Design review of a minibinder against an NYN domain-containing protein

The target was an NYN domain-containing protein.

Target sequence: MQSKEQRIGVLVDVQNLYYSARGLYKRRVNFKEVLREAVKGRKLIRAIAYVIKSDIIKEKSFFDALGKIGYEVKSKDLQIFIGGTKKGDWDIGIAMDAIELANKLDTIVIASGDGDFIQLVQHLRMAFGCRVESMSFGKSTSGKLIEEVDEFTDLDKNKKFLIKEQPRREPPKKEQPKREPPKKEPAKK

Starting binder sequence: MKVDIDNYKEAKKFLEYLVKQFESSKDEGVKEEILKQLKYIVEYSKNPQARILAFIMLQILIKRRR

All structures and effects on binding described here were computed, and none was measured in an experiment.

Trial 1 made the swaps L53V/I56T in the binder's third helix. Neither Leu53 nor Ile56 had known contacts, because the starting design could not be placed reliably on the target. The pair was predicted to weaken binding, and the starting design remained the incumbent. The variant had no dependable placement either, so contacts could not explain the loss.

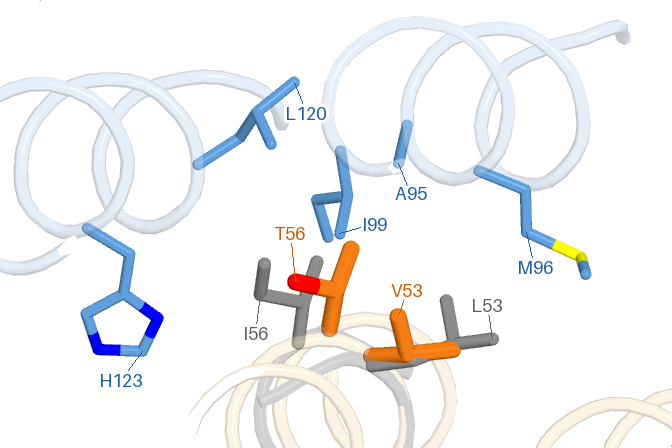
The L53V/I56T swaps near target Met96, Ile99 and Leu120, with old side chains in gray, new ones in orange and target residues in blue. Only one of the repeated predictions is pictured each time, with dashes for its possible hydrogen bonds; the discussion ignores those that don't recur across predictions.

Trial 2 changed the same unplaced Ile56 alone, with I56P. This too was predicted to weaken binding and was dropped. The binder's position was still uncertain, but proline lacks a backbone amide hydrogen and may have disrupted the third helix.

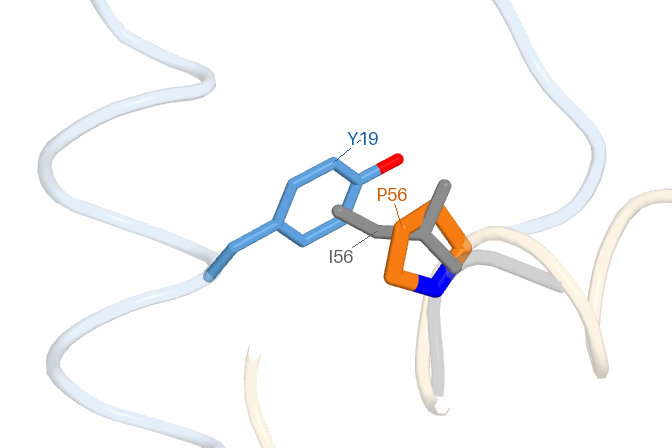
The I56P swap and target Tyr19, with the old binder laid onto the new pose.

Trial 3 combined V19N/K63H, in the first and third helices, where Val19 and Lys63 had no established partners. The pair was predicted to strengthen binding greatly and became the incumbent. The binder now took a definite position, with Asn19 against target Ile92 and His63 both touching and hydrogen bonding to target Asp116. These contacts may have anchored both helices, although neither swap could be credited separately.

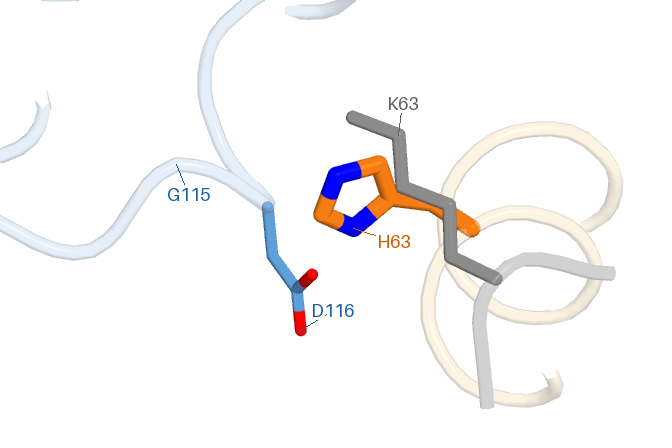
The K63H swap beside target Gly115 and Asp116.

Trial 4 introduced E23M/I52F. Binder Glu23 had formed a salt bridge with target Lys76 while lying near the like-charged Asp89, and binder Ile52 had rested on target Ile99, His123 and Phe128. Predicted binding weakened, so the incumbent stayed. Met23 only grazed the target, while Phe52 traded Ile99 for Ala127. The binder also lost its contacts from Ile56 to Ile99 and from Lys26 to Phe81, though Gln49 now packed against Ile99. The missing salt bridge or displacement by the bulky ring could have been responsible.

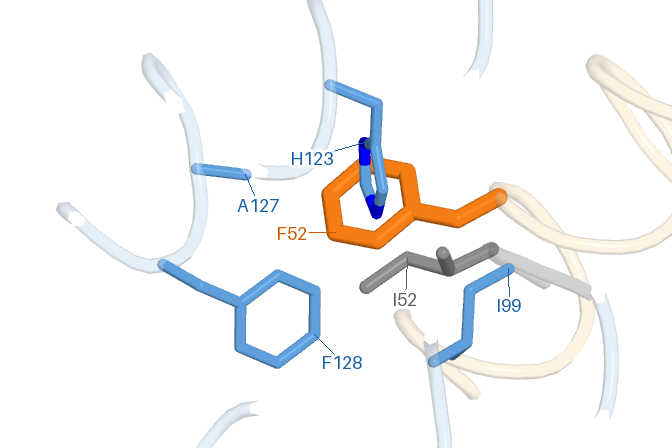
The I52F swap among target Ile99, His123, Ala127 and Phe128.

Trial 5 tested N19M/Q49L. Binder Asn19 had touched target Ile92, and Gln49, in the third helix, had hydrogen bonded to the backbone of target Ile99. The swaps were predicted to weaken binding and were discarded. Met19 still met Ile92, binder Leu61 joined it there, and Leu49 lay against Ile99 and Phe128. However, leucine's side chain cannot hydrogen bond, and binder Lys26 also lost its bond to the backbone of target Ile82. The added nonpolar contact apparently did not make up for these losses.

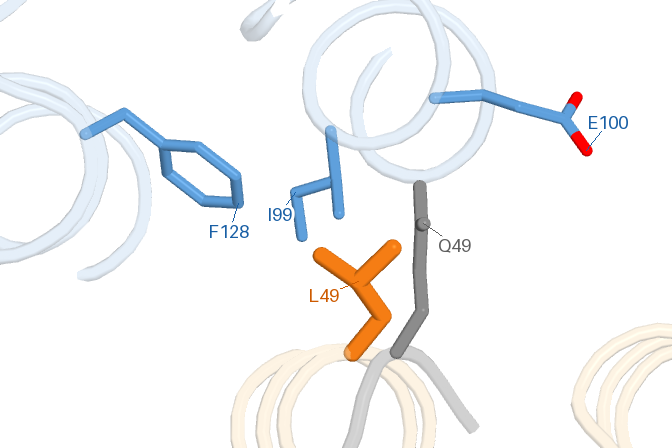
The Q49L swap near target Ile99, Glu100 and Phe128.

Trial 6 revisited those positions with N19L/Q49E, again replacing the residues that met Ile92 and the Ile99 backbone. Weaker binding was predicted, and the incumbent held. Leu19 kept the Ile92 contact and Leu61 gained one, but Glu49 merely brushed target Asn103. Both variants at position 49 had given up glutamine's hydrogen bond donor, a plausible common cause, although both had also removed Asn19.

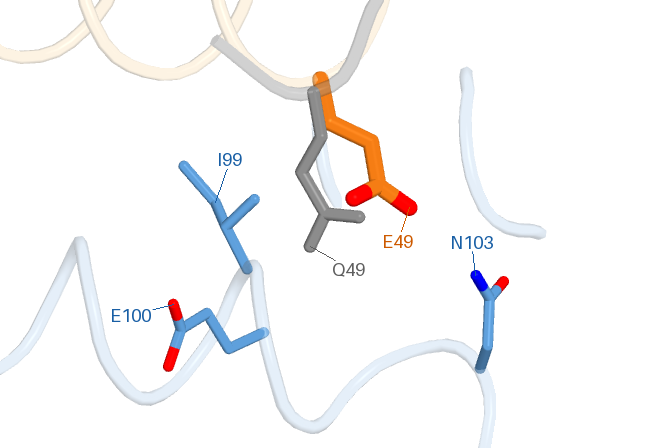
The Q49E swap near target Ile99, Glu100 and Asn103.

Trial 7 made I60V/H63F in the third helix. Binder Ile60 had packed against target Asp91, Ile92 and Asp116, and His63 had hydrogen bonded to Asp116. The pair was predicted to weaken binding sharply and was rejected. The binder no longer had a reliable position. Phenylalanine could not supply histidine's hydrogen bond and valine offered less packing surface, so either or both may have loosened this end of the interface.

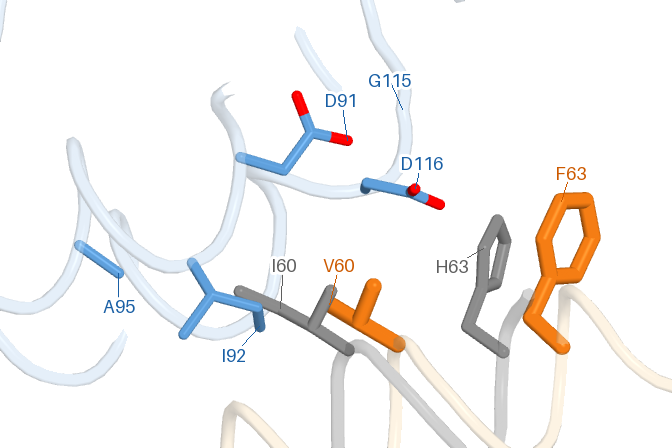
The I60V/H63F swaps near target Asp91, Ile92 and Asp116.

Trial 8 was the single swap I56L. In the incumbent, Ile56 sat against target Ile99, Leu120 and His123. Leucine was predicted to weaken binding and was not kept. It retained Ile99 and Leu120 but met Gln119 instead of His123. Binder Gln49 lost its backbone hydrogen bond, while Leu61 reached Ile92. Since leucine and isoleucine are the same size, side-chain shape probably mattered here.

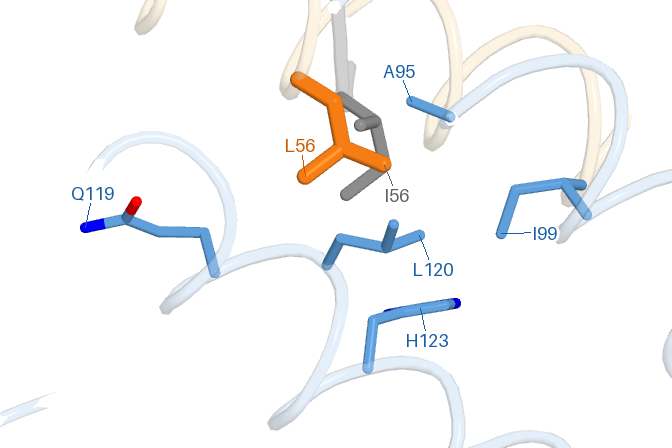
The I56L swap among target Ile99, Gln119, Leu120 and His123.

Trial 9 shortened Ile56, with its same target neighbours, through I56V. Predicted binding was essentially unchanged, and the incumbent was retained. Of those neighbours, Val56 kept only Leu120. The binder lost packing from Tyr8 to Glu100 and from Ile52 to Ile99, but gained it from Phe55 to His123 and from Leu61 to Ile92. These shifts may have cancelled out, and valine, which branches next to the backbone as isoleucine does, may have fitted better than leucine.

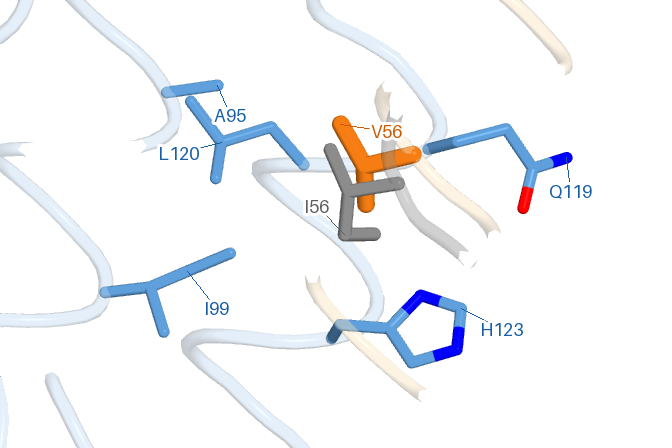
The I56V swap among target Ile99, Leu120 and His123.

Trial 10 made R64K near the end of the third helix, where binder Arg64 had formed salt bridges with target Asp89, Asp91 and Asp116. The swap was predicted to strengthen binding and joined the incumbent. Lys64 preserved those bridges and also packed against Asp91. Elsewhere, Leu61 met Ile92, while Ile52 left Phe128 and Ile60 left Asp116. Lysine's slimmer tip may have fitted the acidic cluster better. The Leu61 contact alone was an unlikely explanation, having also appeared in weaker variants.

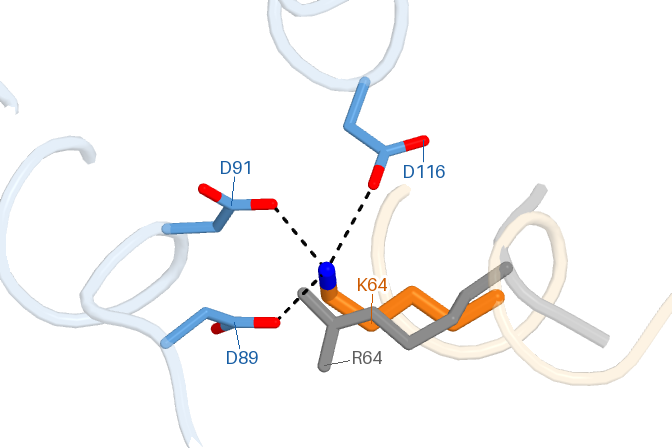
The R64K swap facing target Asp89, Asp91 and Asp116.

Trial 11 applied H63D/K64N to the binder residues that held this cluster, His63 by its hydrogen bond and Lys64 by its salt bridges. A large weakening of binding was predicted, and the pair was dropped. Asp63 put a negative charge beside target Asp116, while Asn64 made only glancing contact with Asp89 and Asp116. Binder Tyr8 also left Glu100, and Phe55 reached His123. Replacing attraction with repulsion was the likely cause.

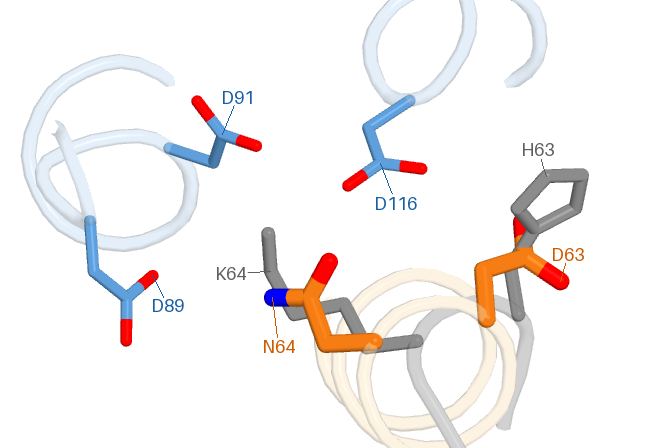
The H63D/K64N swaps facing target Asp89, Asp91 and Asp116.

Trial 12 paired E23D/L53R. Binder Glu23 had bridged to target Lys76 close to Asp89, and Leu53 had lain on target Met96 and Ile99. The swaps were predicted to weaken binding severely, leaving the incumbent in place. The variant could not be positioned with confidence. The shorter aspartate may have fallen short of Lys76, and arginine would have brought a charge onto a nonpolar patch, but the two effects were not separated.

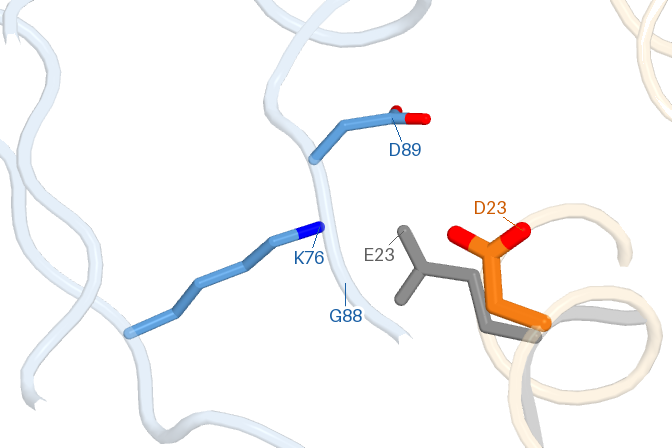
The E23D swap near target Lys76, Gly88 and Asp89, with the variant laid onto the earlier design's pose.

Trial 13 tested Q59R/I60V in the third helix, where Gln59 had touched target Gln119 and Ile60 had touched target Ile92. Binding was predicted to weaken greatly, and neither swap was kept. Both new residues held the same partners, but Ile52 lost Ile99 and Leu61 lost Ile92. An unfavourable approach of binder Lys31 to target Lys87 also disappeared. These changes hardly explained so large a drop. Both trials containing I60V fared badly, which cast suspicion on the smaller side chain without isolating it.

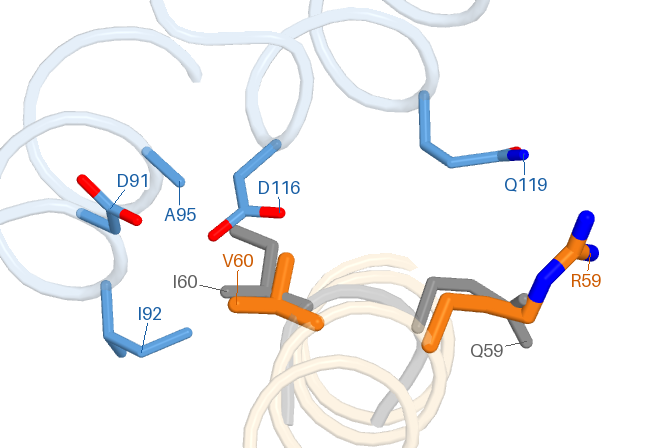
The Q59R/I60V swaps near target Ile92, Asp116 and Gln119.

Trial 14 made I52V/F55Y, also in the third helix. Binder Ile52 had rested on target Ile99 and His123, whereas Phe55 had no consistent partner. The pair was predicted to strengthen binding and became the incumbent. Val52 kept both contacts, and Tyr55 just grazed target Gln119. The contacts did not account for the gain, though a more compact residue at 52 or a more polar ring at the edge of the interface might have helped.

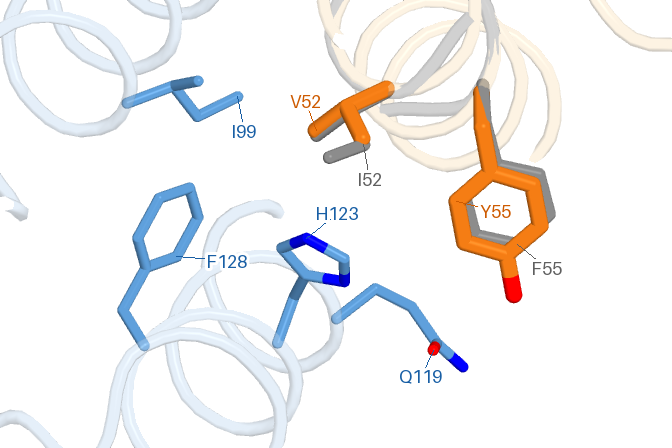
The I52V/F55Y swaps near target Ile99, Gln119 and His123.

Trial 15 combined K12R/I56V. Binder Lys12, in the first helix, had packed against target Met96 and Glu100 and formed a salt bridge with the latter, while Ile56 had touched Ile99, Leu120 and His123. The combination was predicted to weaken binding and was set aside. Both new residues kept these contacts, and Arg12 even added a salt bridge to target Asp97, so the contacts offered no explanation. I56V had been neutral earlier, but the neighbouring residues had since changed, so arginine could not be blamed alone.

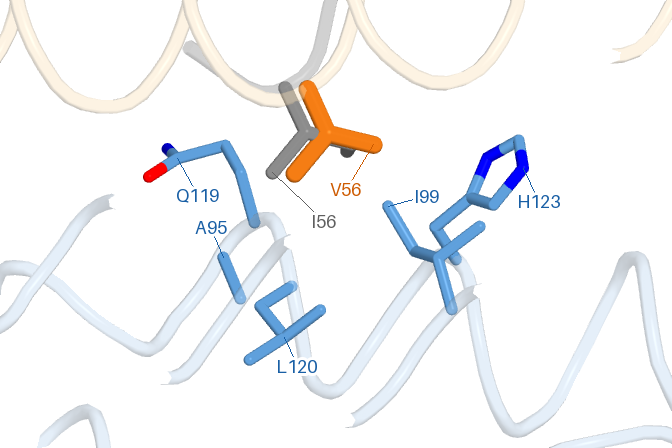
The I56V swap beside target Ile99, Leu120 and His123.

Trial 16 introduced S24K/I56V. Binder Ser24, in the first helix, had sat against target Phe81, and Ile56 against Ile99, Leu120 and His123. Predicted binding weakened, and the incumbent stood. Val56 kept its partners, but Lys24 only skimmed target Gln79 and Phe81. A long, charged side chain may have suited the aromatic ring poorly, or valine may have become costly once position 52 had also been shortened.

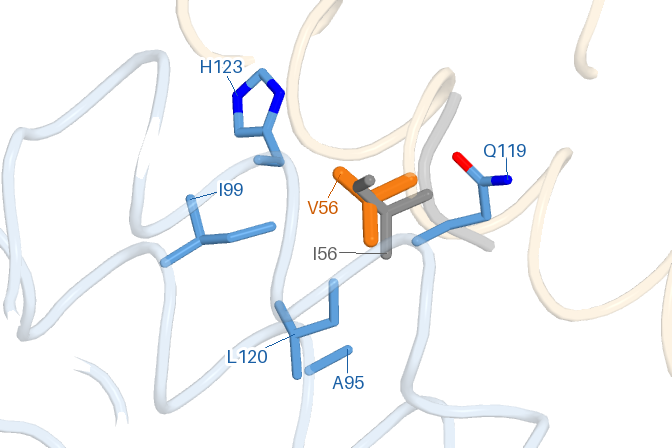
The I56V swap with target Ala95, Ile99, Leu120 and His123.

The best design was the incumbent from trial 14, carrying V19N/I52V/F55Y/K63H/R64K. It had a confidently modelled interface and was predicted to bind far more strongly than the start.

Final binder sequence: MKVDIDNYKEAKKFLEYLNKQFESSKDEGVKEEILKQLKYIVEYSKNPQARVLAYIMLQILIHKRR

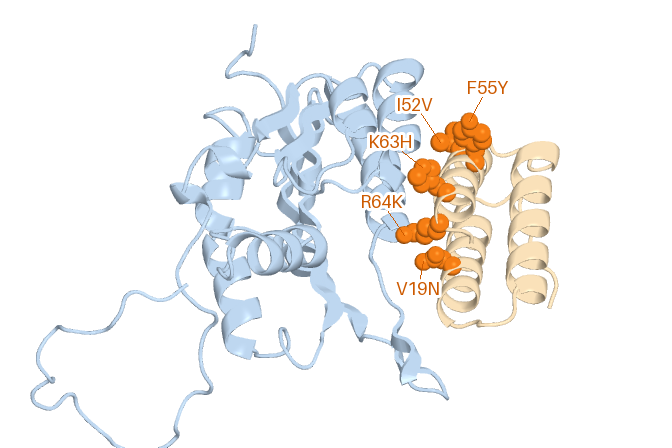
The final complex, with the target in pale blue, the binder in pale orange and side chains that differ from the start as orange spheres.

The predictions favoured a binder that covered the target's nonpolar helical surface with aliphatic side chains. Binder Val52, Leu53 and Ile56 met Ile99, with Ile56 also reaching Leu120 and His123. Leu15, Leu53 and Glu16 covered Met96, while Met57, Ile60 and Leu61 joined Asn19 around Ile92. Shape appeared to matter: leucine at 56 fared worse than isoleucine, and valine there brought no gain. Variants with a ring at 52, a charge at 53 or valine at 60 also lost ground, though each carried a second swap.

Around that surface, the predictions favoured matched polar partners. The target's Asp89, Asp91 and Asp116 were best served by a positive charge at binder position 64, lysine rather than arginine, and a hydrogen bonding histidine at 63. Variants with an acidic or nonpolar residue at 63 fared far worse. Binder Tyr8 and Lys12 held target Glu100, Glu23 reached Lys76 and the Asp89 backbone, and the small Ser24 and the loop residue Lys26 met Phe81. The predictions also supported keeping Asn19 and Gln49, although Gln49 was not among the final contacts, and gave no reason to assume that extra hydrophobic contact or another salt bridge would strengthen binding.